# Mutating an antibody Fv against an Hsp90 ATPase activator homologue

The target is the Activator of Hsp90 ATPase homologue 1/2-like C-terminal domain-containing protein from a Gemmatimonadales bacterium.

Target sequence (residues written without a prefix): MKGPPGVHPTVQAIEKTVELSAPPERVWRALTDPEELAAWFPDHAEVDLRPGGNGSWAWDKHGKFAVRFEIVDPPLHLAWRWSHDPKIPVDVGVTTRVEFTLTPRHDGGTTLRLEETGFTTETHYTQNVSGWDHELRELVGFLARKS

Starting Fv (heavy chain H: and light chain L:, each numbered sequentially): VH: QVQLQQSGAELVKPGASVKLSCKASGYDITKKFLYWVKQRPGQGLEWIGEILARDNFKNFNEKFKSKATLTVDKSSSTAYMQLSSLTSEDSAVYYCTRGGRDGYWGQGTLVTVSA VL: DIQMTQSPASLSVSVGETVTITCRASENIRELLAWYQQKQGKSPQLLVYAADFLEDGVPSRFSGSGSGTQYSLKINSLQSEDFGSYYCQHTLVAPHTFGGGTKLEIK

All structures and outcomes here are computed predictions rather than measurements, and real binding may differ.

## 1. Candidate H:R101Y

With H:R101Y, predicted binding is much weaker than for the starting design, our first template. In CDR-H3, H:Arg101 hydrogen-bonds to the backbone of Trp40 and Phe41, rests against Phe41 and Glu138, and forms a salt bridge with Glu135.

The model cannot place the mutant confidently, so its contacts are unknown. Tyrosine has neither the charge nor the multiple hydrogen-bond donors of arginine, which probably explains the loss.

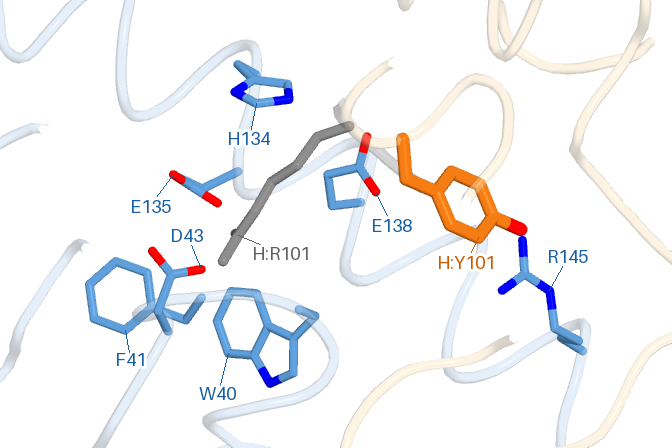
H:R101Y laid onto the template's pose near Trp40, Phe41, Glu135 and Glu138, with the old side chain in gray, the new one in orange and target residues in blue. Dashes in these pictures mark polar contacts in a single prediction; the text goes by what most predictions agree on, which may be fewer bonds.

## 2. Candidate H:F33A

The H:F33A candidate ranks far lower than the template. H:Phe33, in CDR-H1, lies against Arg145 and Lys146 at the end of the target's C-terminal helix. Although both are charged, their long hydrocarbon stems offer a good surface for a ring. Alanine is probably too small to cover it, and no reliable pose emerges.

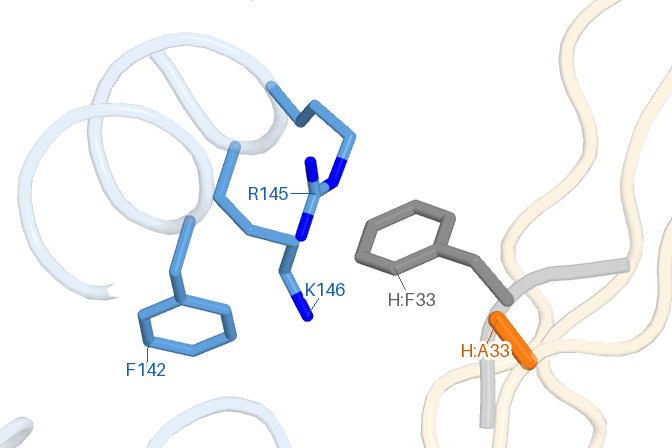
H:F33A beside Phe142, Arg145 and Lys146.

## 3. Candidate H:F33D

H:F33D is also predicted to impair binding severely. An aspartate might seem a natural partner for Arg145 and Lys146, but the model finds no convincing arrangement for the complex. Together with the alanine result, this suggests that the position needs the ring's broad nonpolar surface, and that an opposite charge is no substitute.

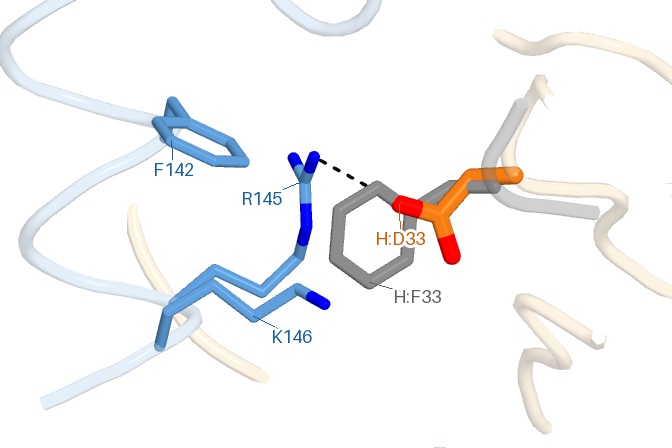
H:F33D with Phe142, Arg145 and Lys146.

## 4. Candidate L:L92H

Predicted binding is weaker with L:L92H. In the template, L:Leu92 of CDR-L3 makes a nonpolar contact with Ala144, on the same helix. The mutant's pose is uncertain, but a flat, polar histidine may fit this spot less well than leucine does.

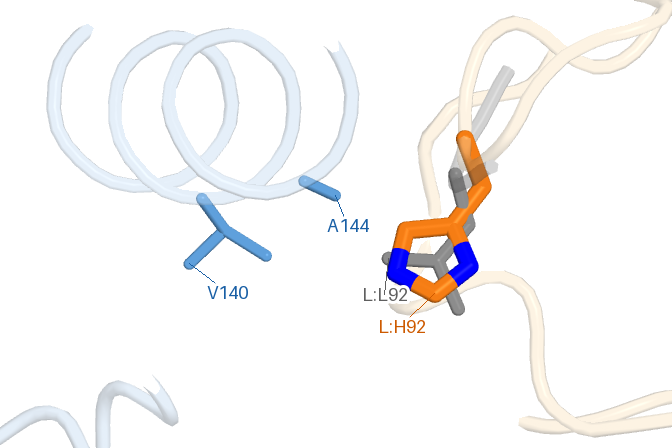
L:L92H near Val140 and Ala144.

## 5. Candidate H:R101K

H:R101K ranks far below the template, and the complex has no dependable pose. Lysine keeps the positive charge that pairs with Glu135, so charge alone is evidently not enough. The likely requirement is arginine's flat guanidinium group, which can reach the Trp40 and Phe41 backbone while also forming the salt bridge. Neither lysine nor tyrosine offers that geometry.

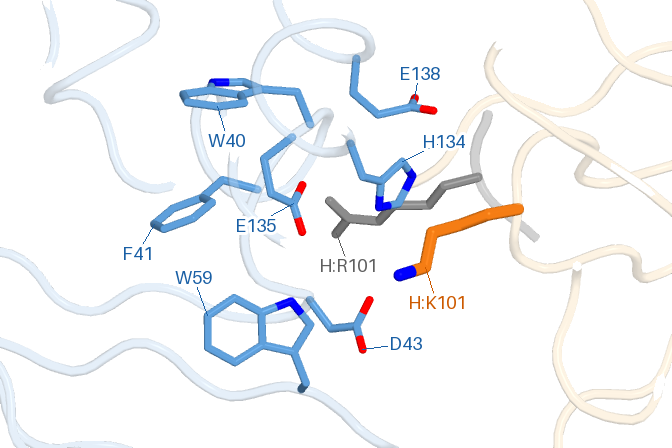
H:R101K overlaid on the template's pose, among residues including Trp40, Phe41, Glu135 and Glu138.

## 6. Candidate H:R54Y

With H:R54Y, predicted binding is much stronger. H:Arg54, in CDR-H2, lies against Glu35, forms a salt bridge with it and hydrogen-bonds to its backbone, but it also sits near the positive Lys146. Tyrosine keeps the packing with Glu35 and adds a hydrogen bond to Glu36.

A neutral ring probably suits this patch of mixed charge because it covers the surface without repelling Lys146. A salt bridge can thus be worth giving up when it brings like charges together. This candidate becomes the template.

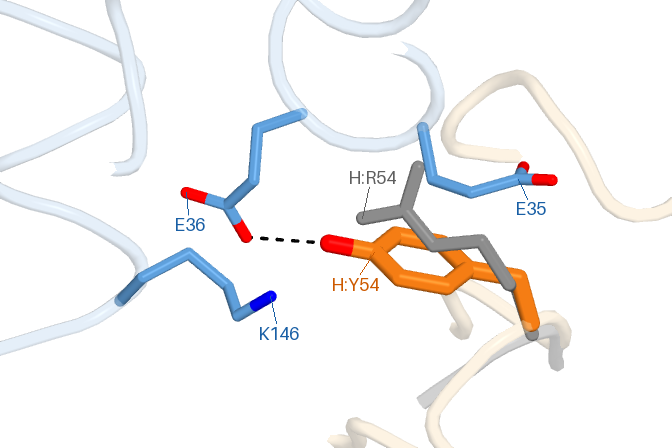
H:R54Y with Glu35, Glu36 and Lys146.

## 7. Candidate L:A51Y

L:A51Y is predicted to impair binding. L:Ala51, in CDR-L2, only grazes Arg137, whereas tyrosine settles against it. The added contact does not explain the lower rank. One possibility is crowding, since L:Glu31, L:Leu32, L:Ala50 and L:Asp52 already engage this arginine.

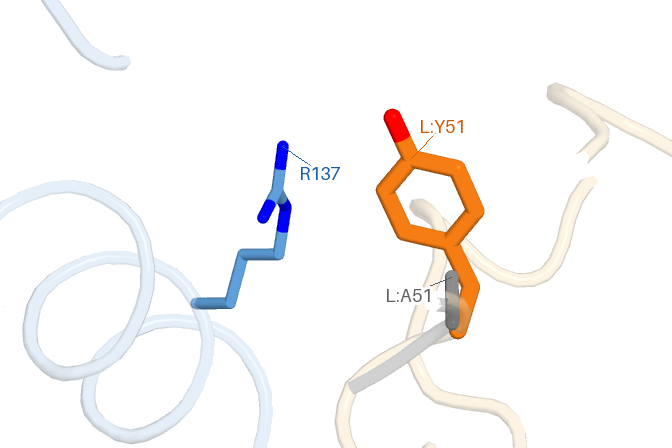
L:A51Y next to Arg137.

## 8. Candidate L:T91R

The rank falls sharply with L:T91R. L:Thr91, in CDR-L3, makes only marginal contact with Gly141, and the mutant cannot be positioned with confidence. A glycine lets a partner approach a helix closely, so there may be no room for arginine. The new charge would also face a helix that carries Arg137 and Arg145.

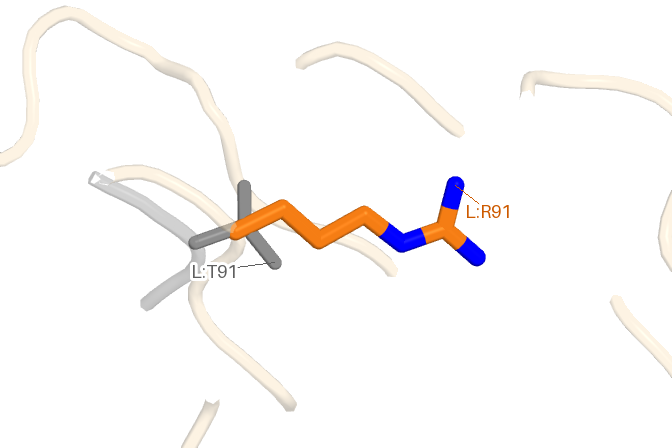
L:T91R, with no target residue close enough to be drawn.

## 9. Candidate L:L32I

Predicted binding is much weaker with L:L32I. At this CDR-L1 position, isoleucine touches Arg137 and Val140 just as leucine does. The differences appear elsewhere: L:Leu92 loses contact with Ala144, and H:Asp102 comes near the similarly charged Asp43.

Isoleucine branches closer to the backbone, which may shift how the Fv sits on the target. Even a conservative mutation has to be judged across the whole interface.

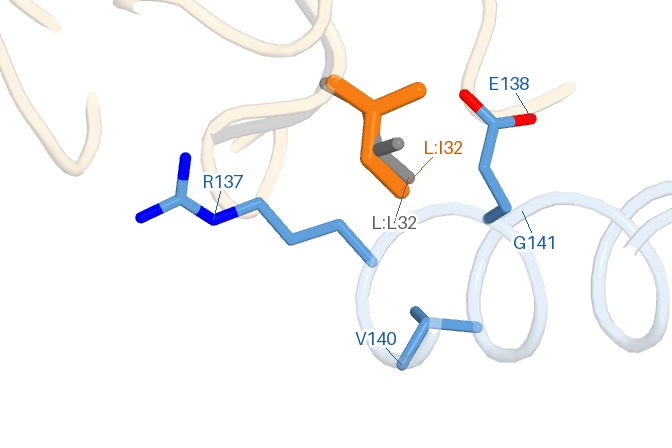
L:L32I with Arg137, Glu138, Val140 and Gly141.

## 10. Candidate L:L92I

L:L92I ranks far lower than the template and leaves the pose unresolved. Isoleucine is as nonpolar as the leucine that meets Ala144, so polarity cannot account for both results at this position. Leucine's particular shape probably matters, either against the target or in supporting CDR-L3.

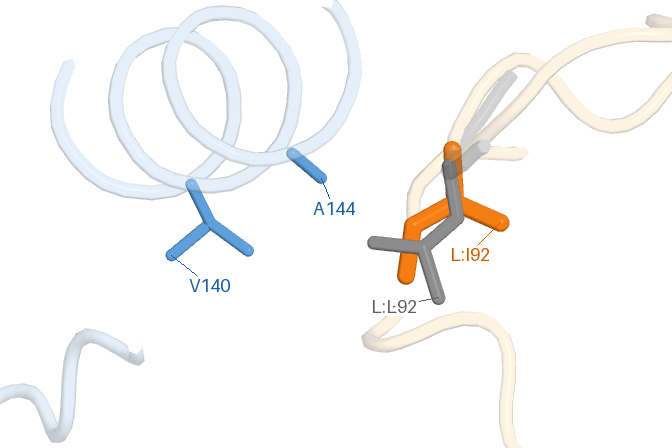
L:L92I beside Val140 and Ala144.

## 11. Candidate L:F53T

L:F53T is predicted to impair binding greatly. The ring of L:Phe53, in CDR-L2, spreads across Ser130, Asp133 and His134, toward the start of the C-terminal helix. With threonine, the model gives no trustworthy complex. These target residues are polar, yet a small polar side chain apparently cannot replace a ring that spans a helical turn.

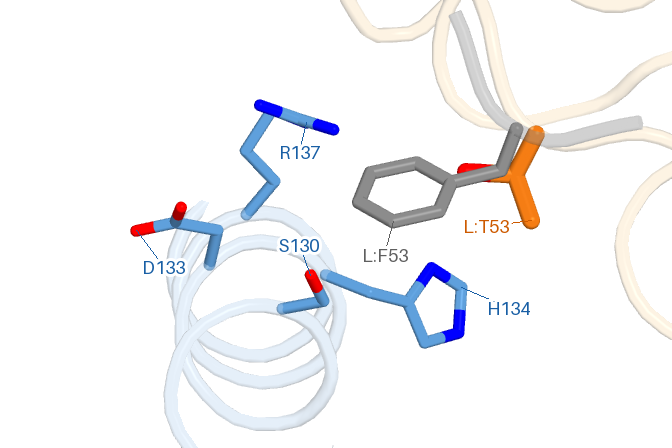
L:F53T with Ser130, Asp133, His134 and Arg137.

## 12. Candidate L:H96L

Predicted binding is stronger with L:H96L. Both histidine and leucine at this CDR-L3 position lie against Arg145, and in the mutant H:Tyr54 also gains a hydrogen bond to Lys146.

Leucine may be the better match for the arginine's hydrocarbon stem, while H:Glu50 supplies a partner for its charge. The contacts alone do not settle the cause. The mutation joins H:R54Y in the template.

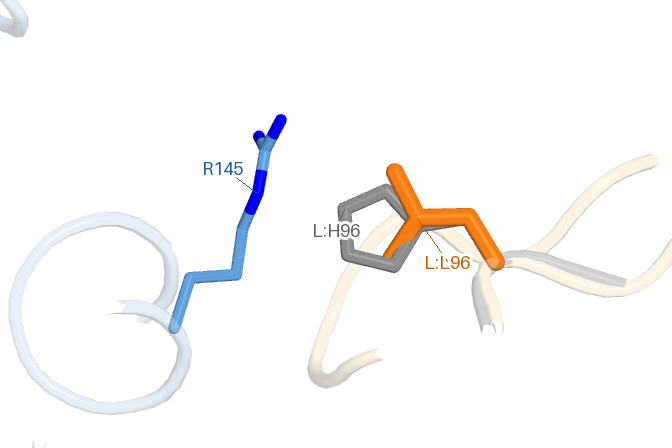
L:H96L against Arg145.

## 13. Candidate H:F57H

The H:F57H candidate ranks higher than the template. H:Phe57, in CDR-H2, rests against Arg145 and Lys146. Histidine keeps the Lys146 contact and hydrogen-bonds to the backbone of Arg145, while H:Tyr54 now also lies against Glu36.

Backbone carbonyls at the end of a helix often lack partners within it, so a ring that can donate a hydrogen bond plausibly fits well here. This mutation is carried forward too.

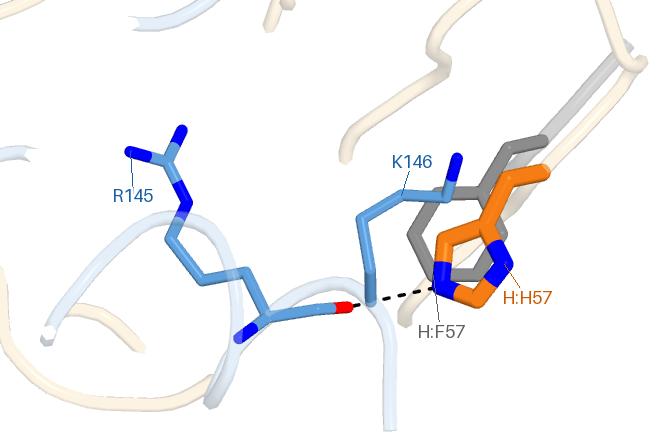
H:F57H with Arg145 and Lys146.

## 14. Candidate H:Y54F

H:Y54F leaves predicted binding essentially unchanged. Phenylalanine still covers Glu35 and Glu36, but lacks the hydroxyl that hydrogen-bonds to Glu36 and Lys146. Those bonds therefore seem to add little, and the earlier gain at this position more likely comes from the ring and the removal of the positive charge. The template keeps tyrosine.

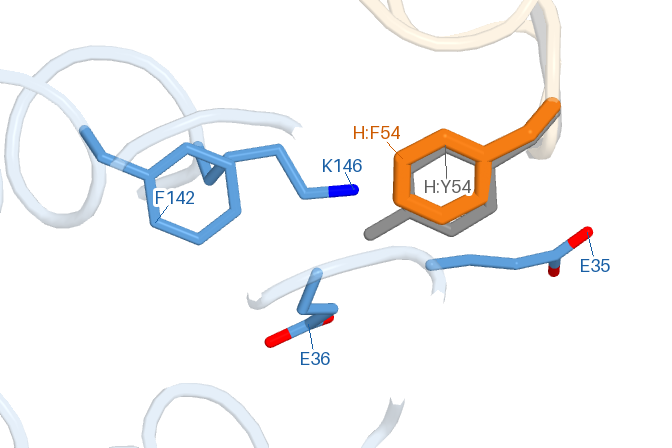
H:Y54F among Glu35, Glu36, Phe142 and Lys146.

## The final design

The best design is H:R54Y + L:H96L + H:F57H. Its predicted binding is much stronger than that of the starting Fv, and its interface is modelled with confidence.

Final sequence: VH: QVQLQQSGAELVKPGASVKLSCKASGYDITKKFLYWVKQRPGQGLEWIGEILAYDNHKNFNEKFKSKATLTVDKSSSTAYMQLSSLTSEDSAVYYCTRGGRDGYWGQGTLVTVSA VL: DIQMTQSPASLSVSVGETVTITCRASENIRELLAWYQQKQGKSPQLLVYAADFLEDGVPSRFSGSGSGTQYSLKINSLQSEDFGSYYCQHTLVAPLTFGGGTKLEIK

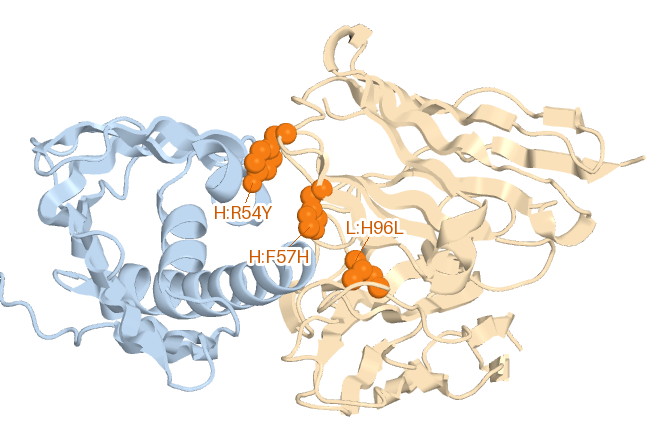
The whole final complex, with the target in pale blue, the binder in pale orange and the side chains that differ from the start as orange spheres.

## What this target wants from a binder

The predictions favor a binder that follows the helix from Ser130 to Lys146 and also reaches the stretch from Glu35 to Phe41. Arginine is preferred at H:101, where it links the Trp40 and Phe41 backbone with Glu135. Phenylalanines at H:33 and L:53 cover the two ends of the helix, and leucine at L:32 meets Arg137 and Val140 between them. Leucine is also preferred at L:92, although its Ala144 contact is absent from the final model.

Near the end of the helix, the predictions favor a neutral aromatic at H:54, a hydrogen-bonding histidine at H:57 and a nonpolar leucine at L:96. Salt bridges from H:Glu50 to Arg145, H:Asp55 to Lys146 and L:Asp52 to Arg137 persist, but their importance is untested.

The modelled results argue against shrinking the rings at H:33 and L:53, adding bulk at L:51 or L:91, and placing a positive charge beside Lys146. They also warn against treating lysine as equivalent to arginine, or isoleucine to leucine, since shape appears to count here as much as chemical class.